Researcher: The target is a polyketide cyclase/dehydrase from Actinomycetota: MHTKLTLRCETRSISVQAPPAAVLDLVADPRNLPRWAPGLGDSVHADGDDHWLIRNGTSTTRMIVRVAREQGTVDMLSADDPRLGAFTRVLPNGDGSEYQFSMLFPDSVPEPAVQEQLTVVEAELEAVRTLCEAAGSPGDVE

The starting design is a 69-residue minibinder: SKKEILEEMLKAVEEGDSERVRLLIEELEKLPGEEVDDEDIIMLYFLVFNGMNGPNKRFMKEYIKSLLQ

Backbone model:
């Protein structure tokens, strides 16, 4: 047994062909979570201040959502233990955006479980891209 | 007791009742430190936040069963 100061961090990111404000408009509002993170839940309710309840069947996730738009950050943390959650940032990438999503995993999480969670994260990032690019897509083919 | 709490927790996970799981984790935290490791508590909070409705539910059940050993 050893004492570590850190947990395992995994970061995934995606380039989005939309300006940072458009990405922030989507991801900074927890009411949009069912649109890009449906596995988390299908209904979202404010619970005072920065606290939110996300329901999926009989399951409820209690989340703290902290937004700093000037810095481009949106933290989506466990209300039960705010050391846990997702730390995200929207960066300018040329005239578009890069959306970065970092998660912290306790050491005891086995590798297959980490990989399954990261597969979910990658699908969520793809949904963010699709939603933001569809909204700002004035001309496509031809 | 630790065993009784963990057995109830496993049932709550099977039922998808995240609120009851969270309350049971709080009960575990009240036990003397020799019975429950801080790392076990952090792991359980991680699992209730991330695992109840996703691909990790299987791992969550396995983890709780391992604590019953």
């Amino acid at each position: 047994m050893h004492t570590k100061l850190t947990l395992r961090c995994e970061t995934r990111s995606i380039s989005v062909q939309a300006p940072p404000a458009a990405v922030l408009d989507l991801v900074a509002d927890p009411r949009n979570l069912p649109r890009w993170a449906p596995g988390l839940g299908d209904s979202v309710h404010a619970d005072g201040d920065d606290h939110w309840l996300i329901r999926n069947g009989t399951s409820t996730t209690r989340m703290i959502v902290r937004v700093a738009r000037e810095q481009g950050t949106v933290d989506m943390l466990s209300a039960d233990d705010p050391r846990l959650g997702a730390f995200t940032r929207v960066l300018p990438n040329g005239d578009g955006s890069e959306y970065q999503f970092s998660m912290l995993f306790p050491d005891s999480v086995p590798e297959p479980a980490v990989q399954e969670q990261l597969t979910v994260v990658e699908a969520e990032l793809e949904a963010v891209r699709t939603l933001c690019e569809a909204a700002g897509s004035p001309g496509d083919v031809e | 007791s630790k065993k009784e709490i963990l057995e109830e927790m496993l049932k709550a996970v099977e039922e998808g009742d995240s609120e009851r799981v969270r309350l049971l984790i709080e009960e575990l935290e009240k036990l003397p430190g020799e019975e429950v490791d801080d790392e076990d508590i952090i792991m359980l909070y991680f699992l209730v936040f991330n695992g109840m409705n996703g691909p990790n539910k299987r791992f969550m059940k396995e983890y709780i069963k391992s604590l019953l050993q």

Where do they meet?

Modeller: The binder's third helix lies against target residues around Leu77, Leu84 and Pro106, while its fourth meets the target helix bearing Glu116 and Gln117. All structures and binding changes here are computed by a model, not measured.

Researcher: With the starting design as our reference, should S18A/R22A/P55I go into affinity maturation?

Modeller: It's optional; predicted binding is about the same, so the reference stays. Binder Ser18 loses its hydrogen bond to the target's Thr60 backbone, and Arg22 its salt bridge with target Asp80, while Ile55 meets target Glu116 as proline did. Removing arginine may also relieve repulsion from target Arg62, offsetting the losses.

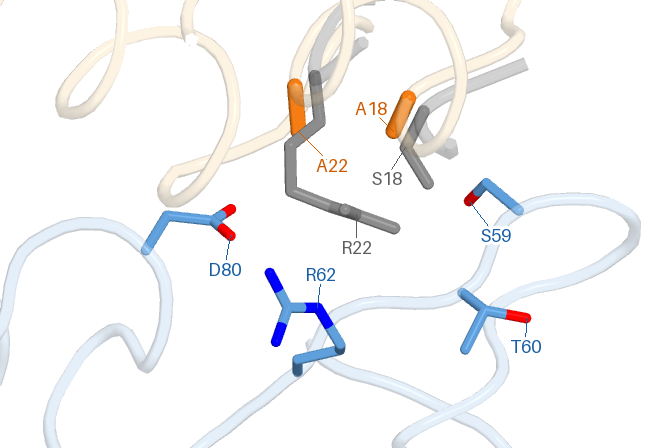
R22A and S18A near target Ser59, Thr60, Arg62 and Asp80, with old side chains gray, new ones orange and target residues blue. Throughout, dashed lines are the polar contacts of just the one model drawn; the text goes by what most predictions agree on, which may be fewer bonds.

Researcher: Is binding impaired by F46D?

Modeller: Yes, severely, in the prediction, and no reliable pose emerges. Binder Phe46, in the third helix, rests on target Leu84, Phe105, Pro106 and Val109. Aspartate probably brings too little bulk and an unpaired charge to that hydrophobic patch.

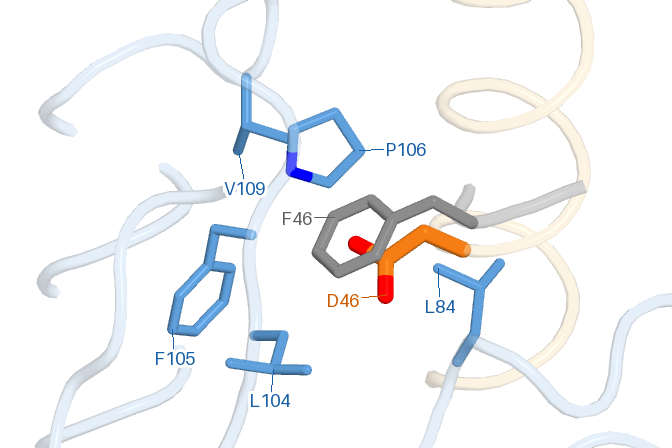
F46D beside target Leu84, Phe105, Pro106 and Val109.

Researcher: Would one anticipate V48F binding less well than the reference?

Modeller: No, better binding is anticipated, and it becomes the reference. Valine had no stable target contact, whereas the ring grazes target Thr60 and Asp80. Binder Phe59 also gains target Pro112, though Arg22 loses its salt bridge. The extra packing may explain the gain.

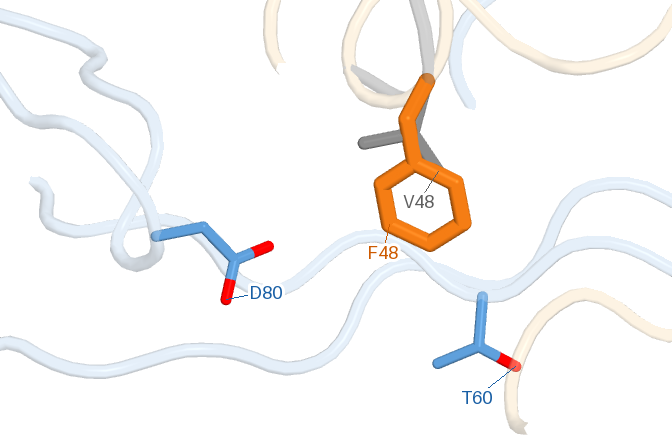
V48F near target Thr60 and Asp80.

Researcher: Is F46K/P55I worth synthesizing for tighter binding?

Modeller: No, it is predicted to bind far worse, with no dependable pose. P55I appeared in a harmless combination earlier, so suspicion falls on lysine, which puts a charge where the ring met the target's hydrophobic patch.

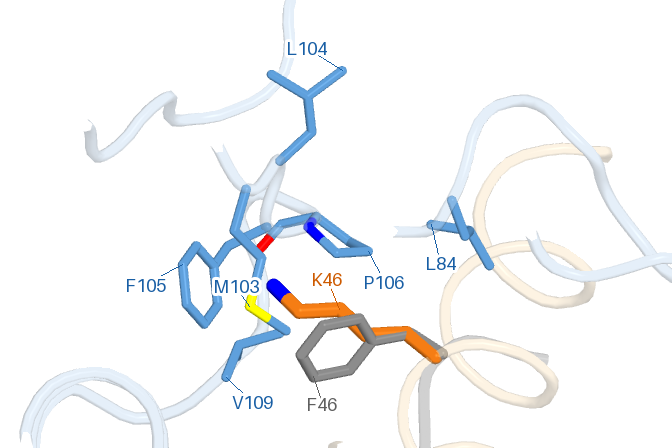
F46K laid onto the earlier design's pose, beside target Leu84, Met103, Phe105 and Val109.

Researcher: Would you expect R58F to loosen the binder's hold?

Modeller: Yes, the modelled hold loosens. Binder Arg58, in the fourth helix, only brushes target Glu116. Phenylalanine makes no lasting contact, and neighbouring Phe59 loses target Pro112.

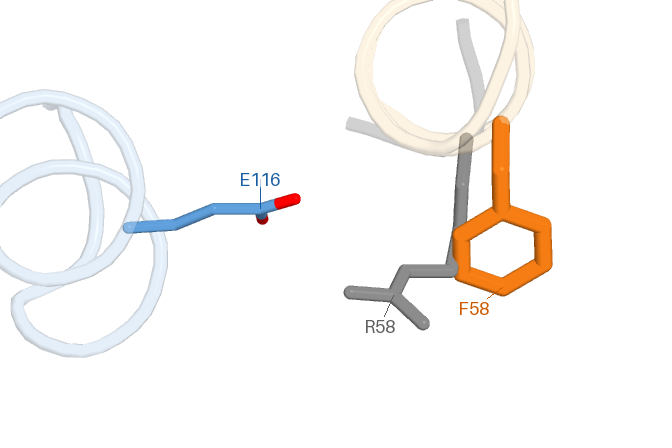
R58F near target Glu116.

Researcher: Should R58I go into the next round?

Modeller: No, it undermines predicted binding. Isoleucine also misses the target, and binder Phe59 leaves both target Pro112 and Ala113. Since two differently shaped hydrophobic residues do worse, arginine's attraction to the glutamate may help position this helix.

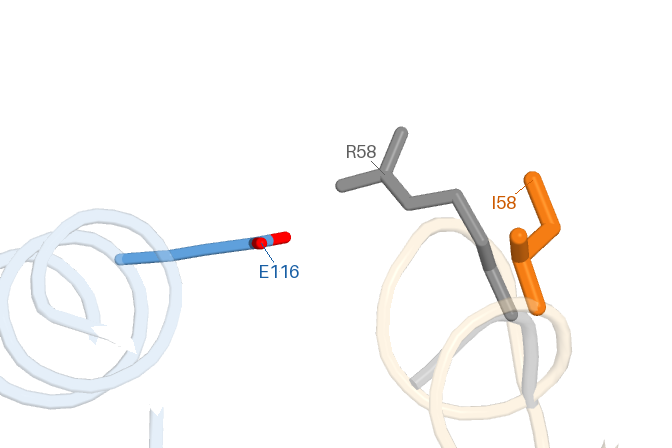
R58I near target Glu116.

Researcher: Is binding impaired by G16E/N50Q/F59L?

Modeller: Not at all; it is predicted to improve, making this the reference. Binder Glu16, in a loop, hydrogen-bonds to target Thr58, which glycine hardly touched. Gln50 turns packing against target Gln117 into a hydrogen bond, and Leu59 trades target Pro112 and Ala113 for Pro110. Binder Met52 also gains a backbone hydrogen bond to target Ser59. The new bonds plausibly help, but no single replacement can take the credit.

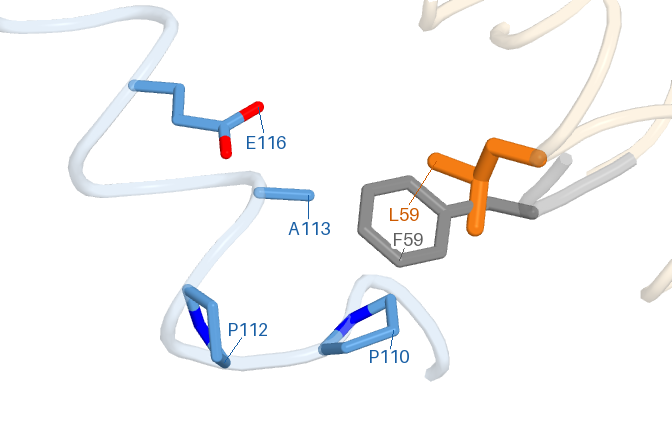
F59L beside target Pro110, Pro112, Ala113 and Glu116.

Researcher: Would one anticipate weaker binding from Y45Q/F46Y?

Modeller: Yes, weaker binding is anticipated. Binder Tyr45 lies across target Asp80 and Asp81, but glutamine reaches only Asp81. Tyr46 keeps the hydrophobic patch except for target Met103. This round can't separate the two losses.

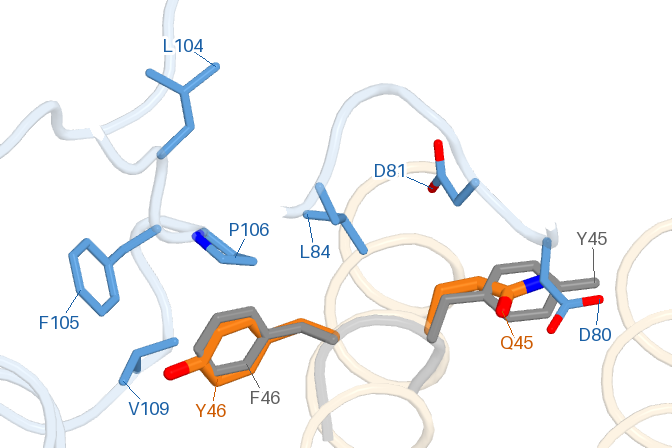
F46Y and Y45Q beside target Asp80, Asp81, Leu84 and Phe105.

Researcher: Is Y45N/F49Y worth making?

Modeller: No, it is expected to bind worse. Binder Asn45 hydrogen-bonds to target Asp81 but gives up Asp80. Tyr49 leaves target Met63 and Leu77, which phenylalanine touched, for Thr61 and Gly85, keeping Ser78. The new bond apparently doesn't repay the lost packing.

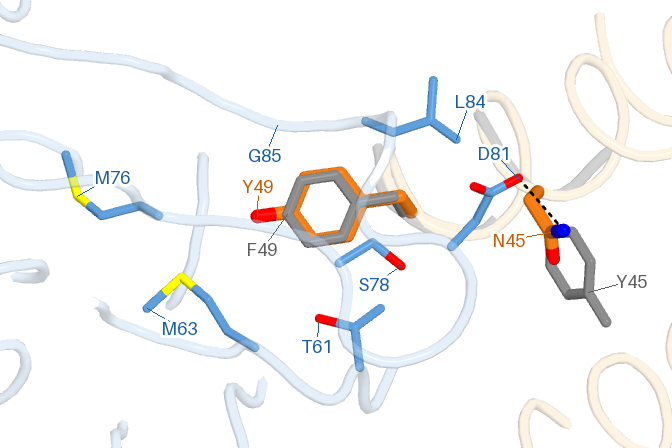
F49Y and Y45N near target Thr61, Met63, Ser78 and Asp81.

Researcher: Would you expect M60F to loosen the hold?

Modeller: No, the computed hold tightens, and this becomes the reference. Neither residue at this fourth-helix position makes steady target contact, so the contacts don't explain it. Better packing within the binder is one possibility.

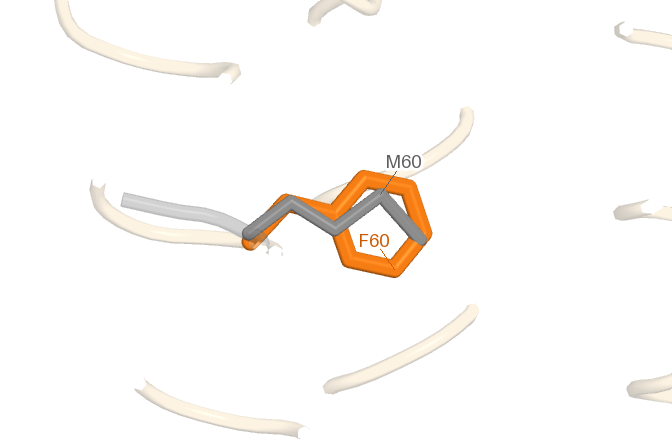
M60F, with no target residue close enough to draw.

Researcher: Should F46Y alone go into affinity maturation?

Modeller: It's optional; predicted binding is essentially unchanged, and we keep phenylalanine. Tyrosine preserves the ring's contacts with target Leu84, Phe105, Pro106 and Val109. That suggests Y45Q caused the earlier pair's decline, although the reference has changed since.

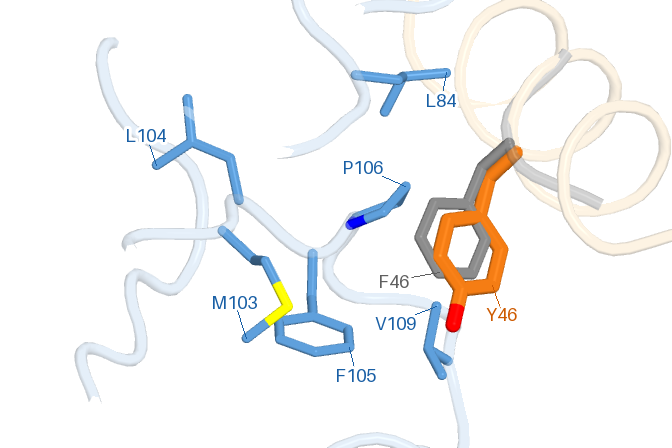
F46Y beside target Leu84, Met103, Phe105, Pro106 and Val109.

Researcher: Is binding impaired by G33E/I42V?

Modeller: No, modelled binding is enhanced, and both carry into a new reference. Binder Val42, in the third helix, keeps isoleucine's contacts with target Arg83, Leu84 and Pro106 and adds Leu5 and Leu7. Binder Glu39 reaches Leu5 too, and Glu33 skims target His2 from a loop where glycine had no steady contact. The smaller valine may let the helix settle closer, but its effect isn't isolated.

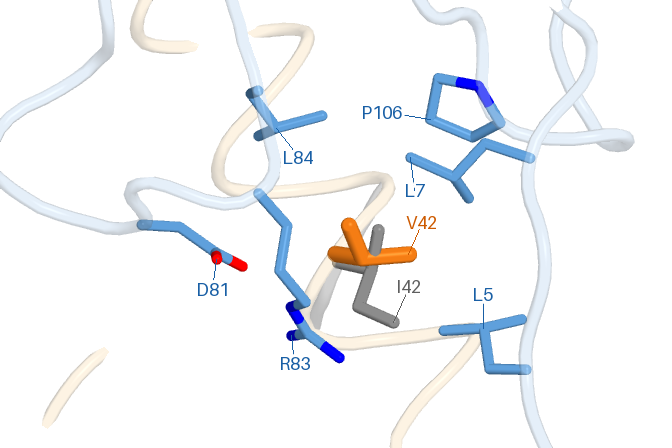
I42V among target Leu5, Leu7, Arg83, Leu84 and Pro106.

Researcher: Would one anticipate F46N binding less well?

Modeller: Yes, much weaker binding is anticipated, without a trustworthy pose. Asparagine is neutral, so charge alone seems not to explain the aspartate and lysine results. The target patch around Leu84 and Phe105 appears to need a broad nonpolar face.

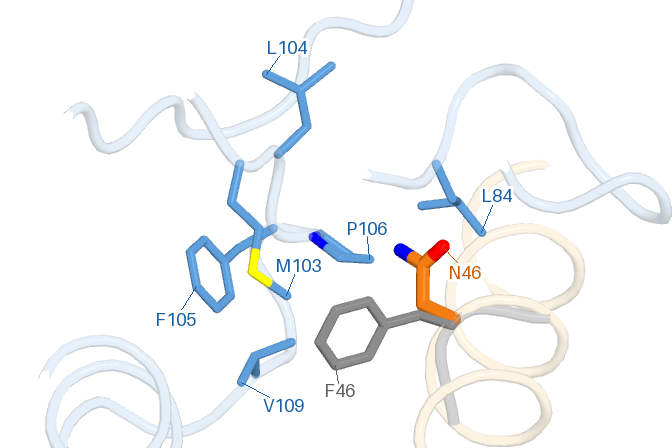
F46N laid onto the earlier design's pose, beside target Leu84, Met103, Phe105 and Val109.

Researcher: Is Y63W worth synthesizing?

Modeller: Probably not; predicted binding looks unchanged, so the reference stands. Tryptophan in the fourth helix rests against target Ser108, which tyrosine only grazed. Covering a small polar residue presumably gains little.

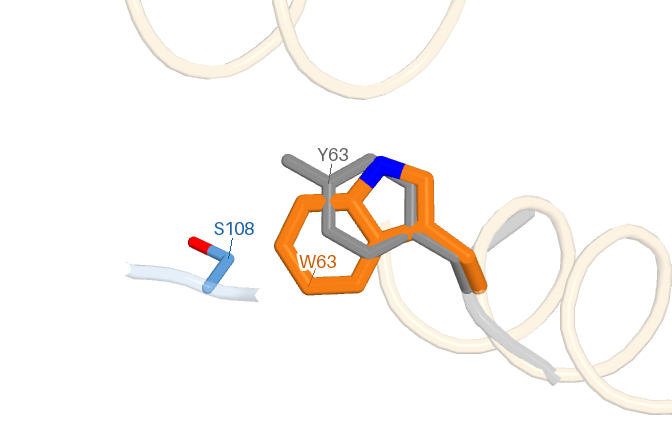
Y63W beside target Ser108.

Researcher: Would you expect V42W to loosen the hold?

Modeller: Yes, the predicted hold loosens greatly. Tryptophan keeps most of valine's partners, but it and binder Glu39 lose target Leu5. Despite some new contacts, the hydrogen bonds from binder Glu16 to target Thr58 and binder Met52 to target Ser59 disappear. The bulky ring probably shifts the whole binder.

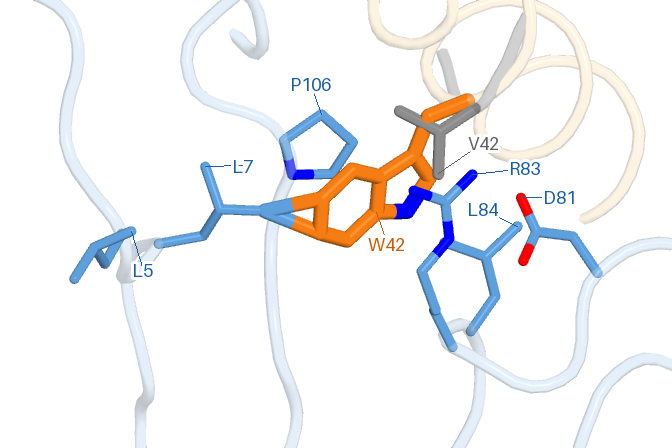
V42W among target Leu5, Leu7, Arg83, Leu84 and Pro106.

Researcher: Should M43K go into the next round?

Modeller: No, predicted binding drops sharply, and the pose becomes uncertain. Binder Met43, in the third helix, lies on target Pro106, Ser108 and Val109. Lysine is similarly long, but that largely nonpolar loop likely offers its charge no partner.

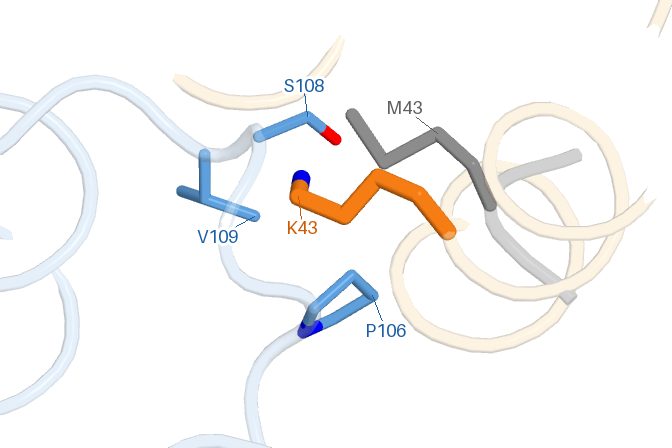
M43K beside target Pro106, Ser108 and Val109.

Researcher: Is binding impaired by F49Y alone?

Modeller: Yes, heavily, according to the model. Tyrosine hydrogen-bonds to target Ser78 and Asp80 but again abandons Met63 and Leu77. Binder Val42 also loses target Leu5, and binder Phe46 loses target Met103. The hydroxyl seems to draw the ring off its hydrophobic seat, so the earlier Y45N/F49Y decline can't be pinned on Y45N.

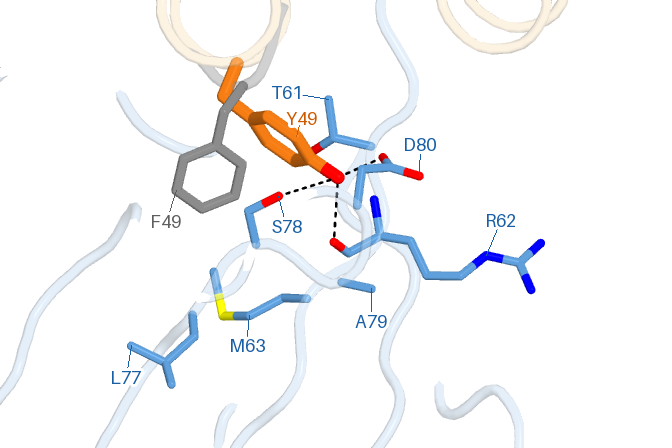
F49Y near target Thr61, Met63, Leu77, Ser78 and Asp80.

Researcher: Would one anticipate weaker binding from E33L/Y45R?

Modeller: Yes, weaker binding is anticipated. Binder Leu33 loses the faint touch on target His2, and Arg45 meets only target Asp81, with no salt bridge despite the opposite charges. Contacts with target Leu5 and Leu7 vanish too. Either replacement could be responsible.

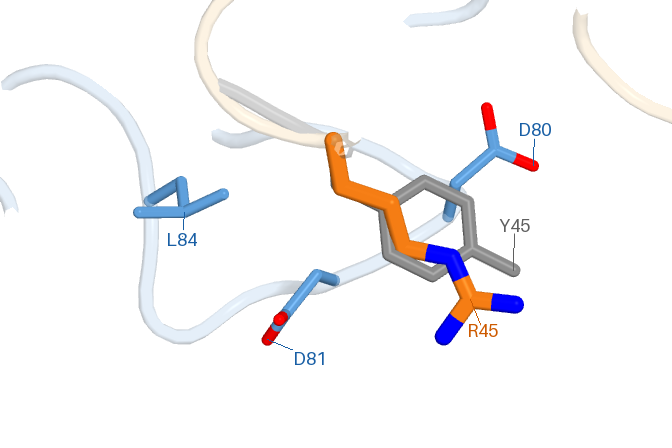
Y45R beside target Asp80, Asp81 and Leu84.

Researcher: Which design is best overall?

Modeller: The reference carrying G16E/G33E/I42V/V48F/N50Q/F59L/M60F, which has a confident modelled interface and is predicted to bind far better than the start: SKKEILEEMLKAVEEEDSERVRLLIEELEKLPEEEVDDEDIVMLYFLFFQGMNGPNKRLFKEYIKSLLQ

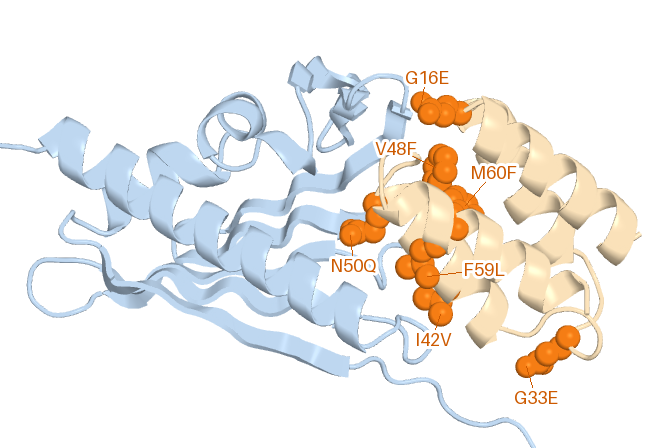
The final complex, with the target pale blue, the binder pale orange and side chains that differ from the start as orange spheres.

Researcher: What does this target want from a binder?

Modeller: The predictions favor a hydrophobic face on the binder's third helix. That means phenylalanine or tyrosine at 46 for the target's Leu84 and Phe105 patch, methionine at 43 against target Pro106 and Val109, and phenylalanine at 49 against target Met63 and Leu77. Position 42 suits a compact residue such as valine, and 48 benefits from phenylalanine.

Around that core, they favor keeping binder Tyr45 across the target's two aspartates and Arg58 near target Glu116, with Phe60 helping for unclear reasons. Binder Glu16 and Gln50 supply hydrogen bonds, though their support comes only from a combined replacement. The predictions argue against charged or small polar residues at 46, lysine at 43, tryptophan at 42, hydrophobic replacements at 58, and a hydroxyl at 49 that trades nonpolar packing for hydrogen bonds.